Side-chain edits in a minibinder against a CBS domain-containing protein

The target is a CBS domain-containing protein from Hyphomicrobiales, or possibly one domain of it: MRIEKLYPMTSARLMMIDVAATLQVAALTLSNPGIGLAVVRGQGGKAAGVLSKSDLIRHMTDGEQEASVESLMSRNIVSCSPADELQTAWQVMVDNRVQNMPVLDADARPLGVLDIRDALKVLFEQEQLQEHMLANYIAGIGY

The starting binder is an 80-residue minibinder: SVTVEQAEALLAEAKRLARELPDEELVEGLKVLPGRLKQMVENDGDDFEVIVILKEALNFRKRERKGAMRRVHRARRRRQ

Predicted complex (target, then binder):
């Protein structure tokens, strides 16, 4: 199953922060239930980085008073595209130990966020469908 | 929320069934795990380690149950 087939699940997870935004805006954005990652947009609306709830909490405990969205964000974006296979995207998330992965278009514009819990739910549903089809095939033959 | 211990217990149970049950009983014994996995997957707030373990349990169950179903089918054909 291609990632694009997960719409609107992936778009519903998308929260964006402008790179020039304040940390107060970032905190409000990341306080939304079910949101673990914000995509930081830079020039042209392109993804410039990502900022997690954990990144913000760590800053608050470390006490840097003049930090900005730009200084806190991760510039190494672990992402996928709409054309990627879900099982492959799953493995990328596991290998990089990320719970949330931006879905970017070819111009690096954010389309959504893949949450690893949502990916697991969809993979689970696909496996149950395949098993049901196998059981029906065997039952049709073995009766 | 689901703990690491709960997720590990589910994987361990699936492994125990695969070790202990003959194929026909294994097909039925693993039939109930999808409902338990679905409940665990649907809980919000699970940590990354729990999610990885639940995926491992899903993969193990799929492989073992699919294999057992095919072996039962082959054995029934030979007896017919």

The site is mostly helical. At one end, target Trp90 and Ile116 lie near a loop spanning Arg97 to Gln99. The middle presents Leu120, Leu123 and Phe124 beside the basic Arg117 and Lys121. Farther along come the acidic Glu127 and Glu131, then the nonpolar Leu134, Ala135 and Ile138. The binder meets the middle with its second helix and runs its third along the whole site.

All structures and outcomes here are predicted, and none is measured. Each mutant is made from, and compared with, the best design so far, called the template. Residues cited with numbers up to 80 are the binder's, and higher numbers are the target's.

If the binder takes on M69V, its engagement with the target is predicted to be greatly impaired. Met69, in the third helix, rests against target Leu134, Ala135 and Ile138, whereas the mutant cannot be placed reliably. Valine is probably too short to cover this patch, and it is less suited to a helix.

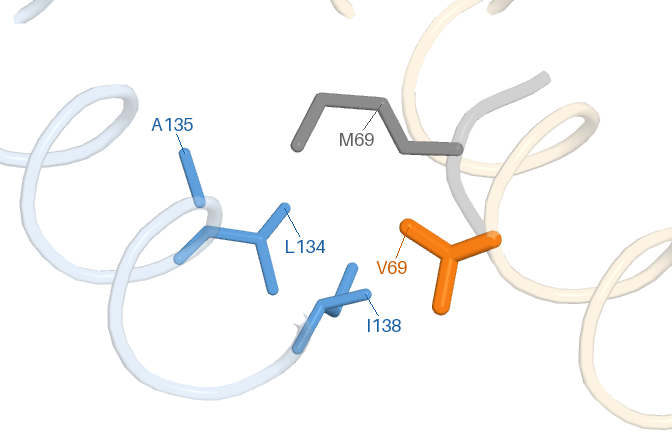
M69V overlaid on the template's pose, with the old side chain gray, the new one orange, and target Leu134, Ala135 and Ile138 blue. The close-ups each come from a single predicted structure, whose polar contacts are dashed; the discussion ignores those that don't recur across predictions.

Following V41I, the modelled complex shows improved binding. Val41, in the second helix, touches target Leu120 and Lys121; isoleucine keeps both and also reaches Phe124, apparently filling spare room with its extra carbon. Binder Asp46 also gains a backbone hydrogen bond to Gln99 and a salt bridge with Arg117. This mutant becomes the template.

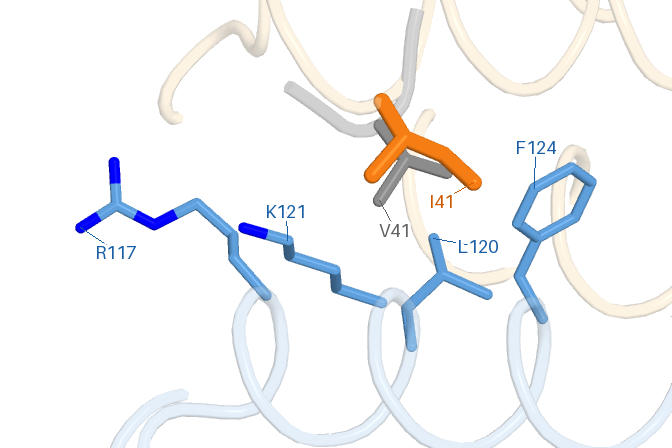
V41I with target Arg117, Leu120, Lys121 and Phe124.

In the computed comparison, L58F+R65A is predicted to weaken binding greatly. Both positions lie in the third helix. Phe58 meets target Phe124 and Glu127 as leucine does, but Ala65 gives up the arginine's salt bridge and only grazes Glu131. That loss is a plausible cause, although other contacts shift and neither edit is tested alone.

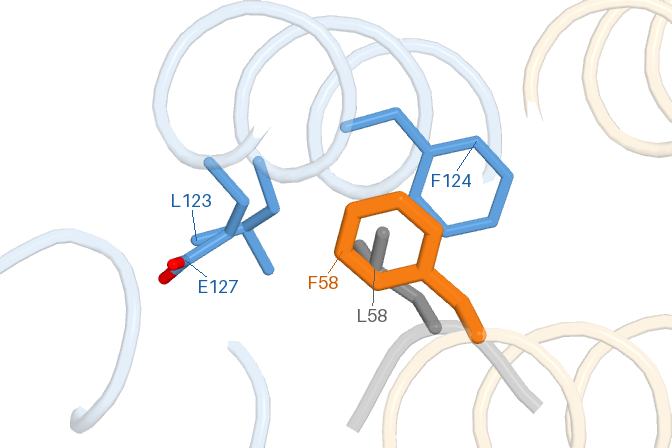
L58F with target Leu123, Phe124 and Glu127.

Once L37Q is introduced, the design is expected to be a much weaker binder. Leu37, in the second helix, lies against target Phe124, and with glutamine no dependable arrangement emerges. A polar amide is presumably a poor partner for that hydrophobic ring.

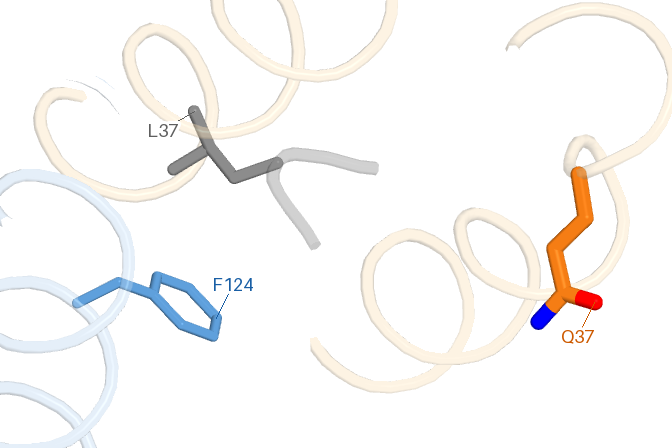
L37Q overlaid on the template's pose, with target Phe124.

If the binder takes on D44F+H73R, its engagement is predicted to be impaired. In the binder's loop, Asp44 touches target Arg117, and phenylalanine adds Leu120. In the third helix, however, His73 rests on Ile141, while Arg73 merely brushes Tyr137. Binder Phe48 also loses Val98. The losses may outweigh the gain, but the two edits cannot be separated.

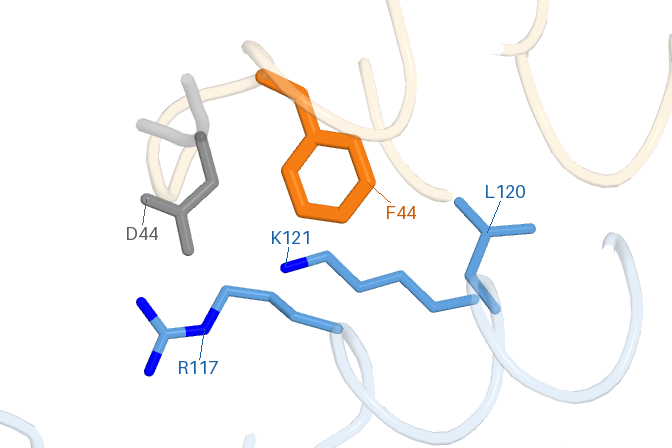
D44F with target Arg117, Leu120 and Lys121.

Following D44Y+R65E, the modelled complex shows severely impaired binding. Tyr44 touches only target Arg117, as aspartate does. Glu65 replaces a salt bridge with a negative charge close to Glu127 and Glu131. Repulsion is a likely contributor, and both mutants lacking Arg65 fare badly, though each carries a second edit.

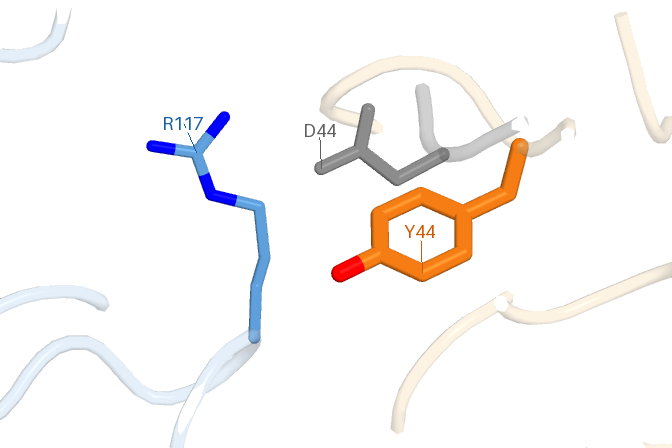
D44Y with target Arg117.

By computation, P34Y+H73L is predicted to weaken binding sharply. In the template, Pro34 of the second helix sits against target Phe124 and Gln128, and His73 against Ile141. The mutant has no trustworthy placement, so contacts cannot show whether the bulky tyrosine, the leucine or both are responsible.

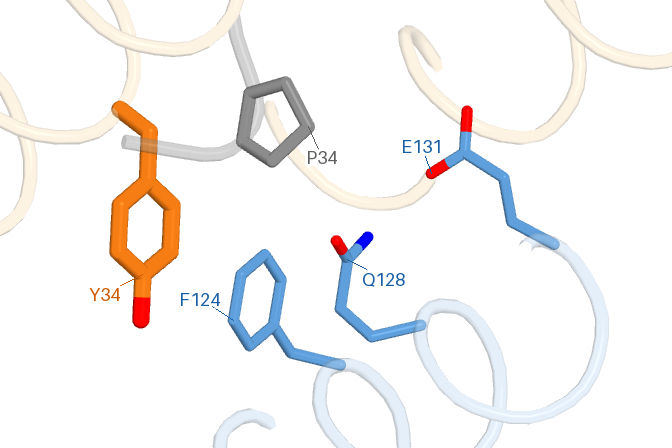
P34Y overlaid on the template's pose, with target Phe124, Gln128 and Glu131.

Once N59D is introduced, the design becomes a far weaker binder in the prediction. Asn59, in the third helix, has no lasting contact with the target, yet the mutant yields no convincing complex. The contacts do not explain this result.

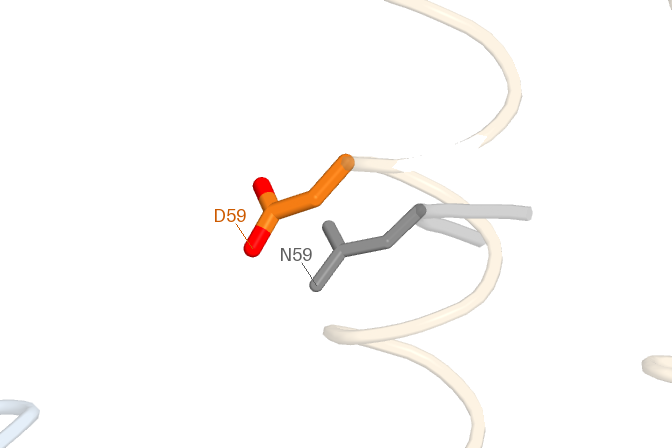
N59D, with no target residue near enough to be drawn.

If the binder takes on E49D, its engagement is expected to suffer greatly. Glu49, early in the third helix, forms a salt bridge with target Arg97, while the mutant's position on the target is uncertain. Aspartate keeps the charge but is one methylene shorter and a poorer helix former, either of which could matter.

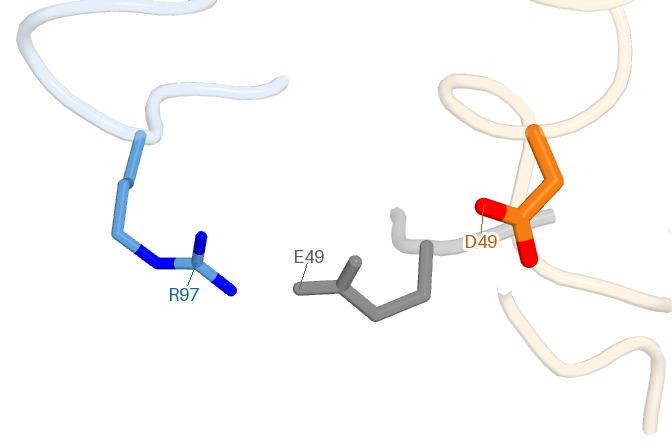
E49D overlaid on the template's pose, with target Arg97.

Following K55E, the complex shows much poorer predicted binding. Lys55, in the third helix, lies along target Trp90, Leu120 and Leu123, and the mutant finds no well-defined fit. Lysine's long hydrocarbon stem probably serves as a hydrophobic surface, whereas glutamate would bring a charge closer to these nonpolar groups.

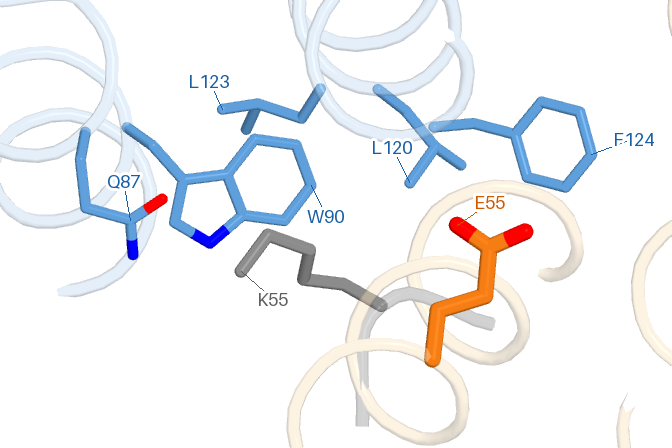
K55E overlaid on the template's pose, with target Gln87, Trp90, Leu120, Leu123 and Phe124.

In the computed comparison, D44M is predicted to strengthen binding greatly. Where Asp44 touches only target Arg117, methionine also reaches Leu120 and Lys121. Its flexible, nonpolar chain seems to suit the leucine and the stems of the basic residues. The gain comes even though binder Asp46 loses its salt bridge, Phe48 loses Val98 and Leu54 loses Leu120. The template now carries V41I+D44M.

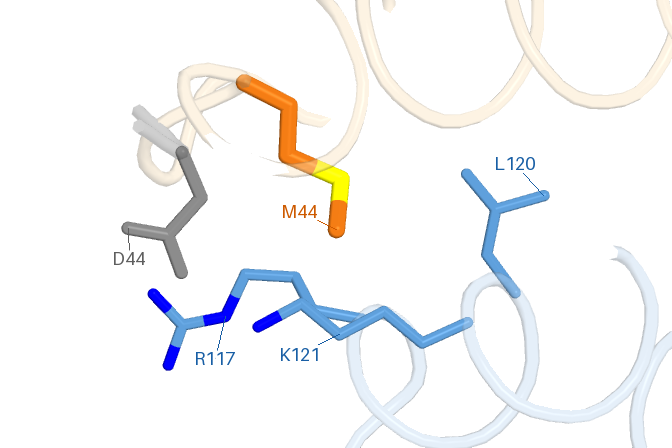
D44M with target Arg117, Leu120 and Lys121.

Once K62F+R70I is introduced, the design is predicted to be a tighter binder. In the third helix, Lys62 touches only target Glu127, whereas phenylalanine spreads across Phe124, Glu127, Gln128 and Glu131. Ile70 reaches Leu134, where arginine has no stable partner, and binder Lys66 gains a salt bridge with Glu127. Broader nonpolar coverage may explain the improvement, but neither edit can be credited alone. Both join the template.

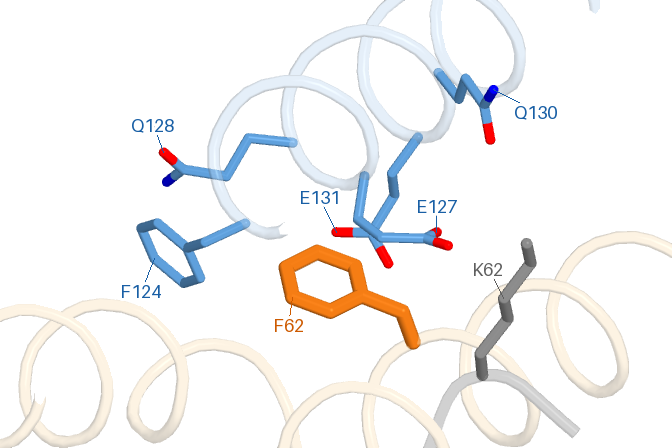
K62F with target Phe124, Glu127, Gln128, Gln130 and Glu131.

If the binder takes on R61I, its engagement is expected to be roughly preserved. Arg61, in the third helix, forms a salt bridge with target Glu131, while isoleucine makes no persistent contact. The bridge appears dispensable, perhaps because Arg65 pairs with the same glutamate. The template is unchanged.

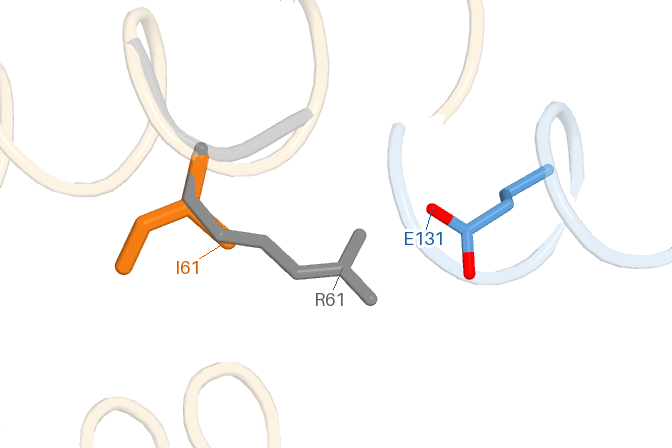
R61I with target Glu131.

Following L58I, the modelled complex shows essentially unchanged binding. Isoleucine keeps leucine's contacts with target Phe124 and Glu127 and adds Leu120. Binder Leu54 also regains Leu120 while Ile41 loses it, so packing seems merely redistributed. The template keeps Leu58.

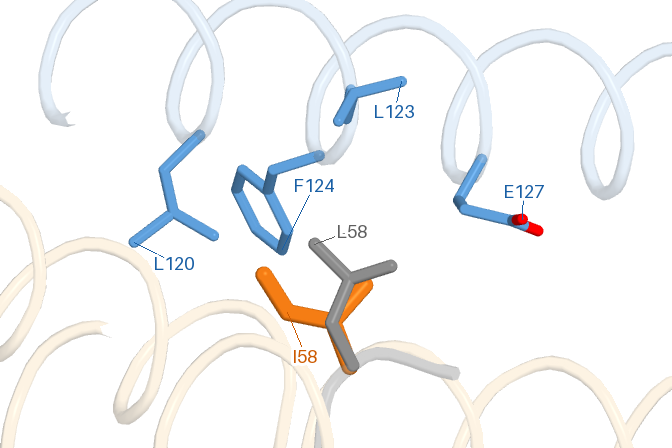
L58I with target Leu120, Leu123, Phe124 and Glu127.

By computation, I41L+G45F is predicted to weaken binding severely. Ile41 covers target Leu120, Lys121 and Phe124, and Gly45 in the loop just skims Arg117, but neither replacement holds a contact. Binder Pro34, Leu37 and Lys38 leave Phe124, and Leu26 and Val27 take their place, indicating that the binder has shifted. Altered branching at 41 or lost flexibility at 45 could be the cause.

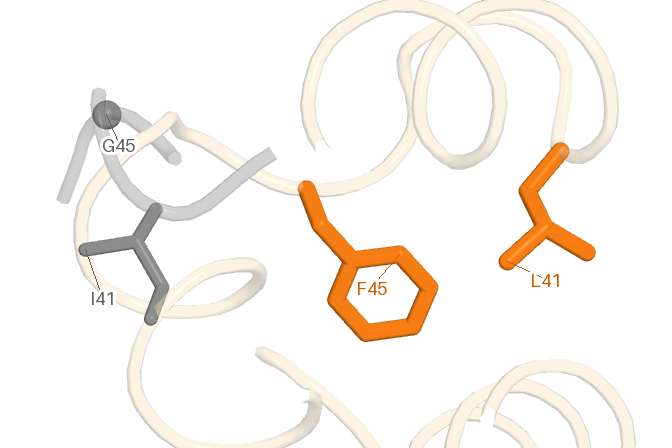
I41L+G45F with the template overlaid on the mutant's pose and no target residue near enough to be drawn.

Once V52F is introduced, the design is expected to be a weaker binder. Val52, in the third helix, scarcely reaches target Val94; phenylalanine settles against it, while binder Met69 loses contact with Glu131. The contacts offer no clear explanation, but they show that added packing need not improve a design.

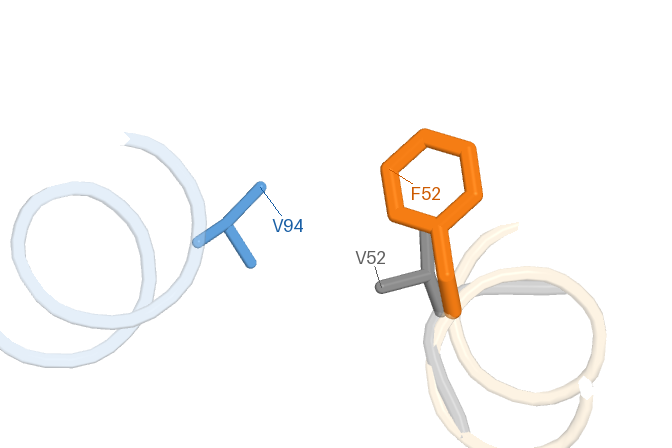
V52F with target Val94.

If the binder takes on L58V+R61I, its engagement is predicted to stay about the same. Val58 still meets target Phe124 and Glu127, and Ile61 again forgoes the salt bridge with Glu131. A smaller aliphatic side chain apparently suffices at 58. Neither edit is carried forward.

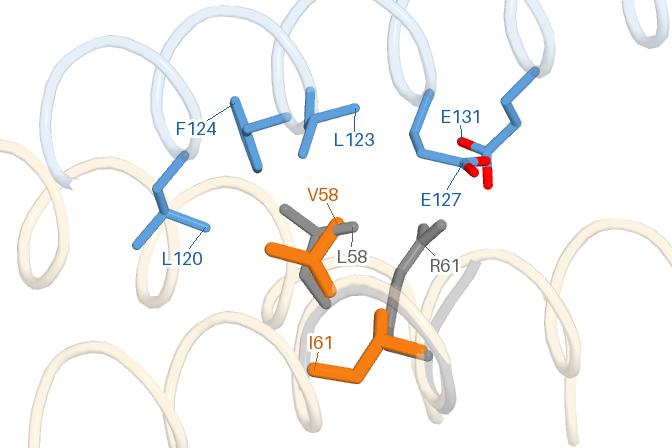
L58V+R61I with target Leu120, Leu123, Phe124, Glu127 and Glu131.

The best design carries V41I+D44M+K62F+R70I, has a confidently modelled interface, and is predicted to bind far better than the start: SVTVEQAEALLAEAKRLARELPDEELVEGLKVLPGRLKQMIENMGDDFEVIVILKEALNFRFRERKGAMIRVHRARRRRQ

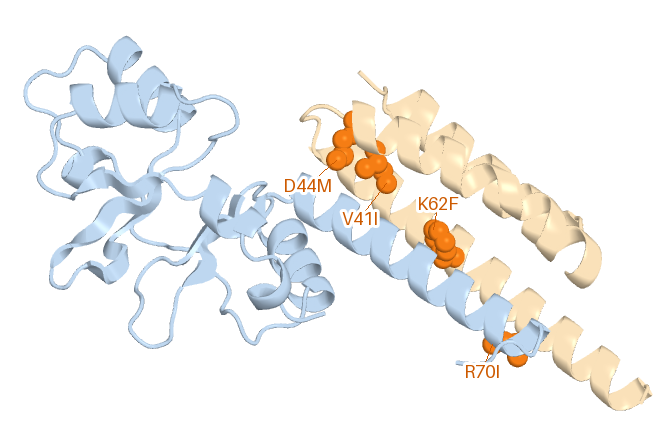
The whole final complex, with the target pale blue, the binder pale orange, and the side chains that differ from the start as orange spheres.

The predictions favor a binder that covers target Leu120 and Phe124 with nonpolar side chains: leucine at 37, isoleucine at 41, methionine at 44, and an aliphatic residue at 58, where size is more forgiving. Phe62 and Ile70, favored as a pair, extend that cover toward Leu134, where the long Met69 is preferred to valine. At the other end, binder Phe48 and Ile51 sit against Ile116 but are untested, and Lys55 lies across Trp90. Glutamate is preferred to aspartate at 49, although its salt bridge is absent from the final model. Opposite Glu127 and Glu131, the favored design presents the positive Arg65 and Lys66, while Arg61 can be spared.

The predictions disfavor a polar amide at 37, acids at 55 and 59, shortened side chains at 49 and 69, and a bulky ring at 52. With less certainty, because the evidence comes from paired edits, they also argue against replacing Pro34, Gly45, Arg65 or His73.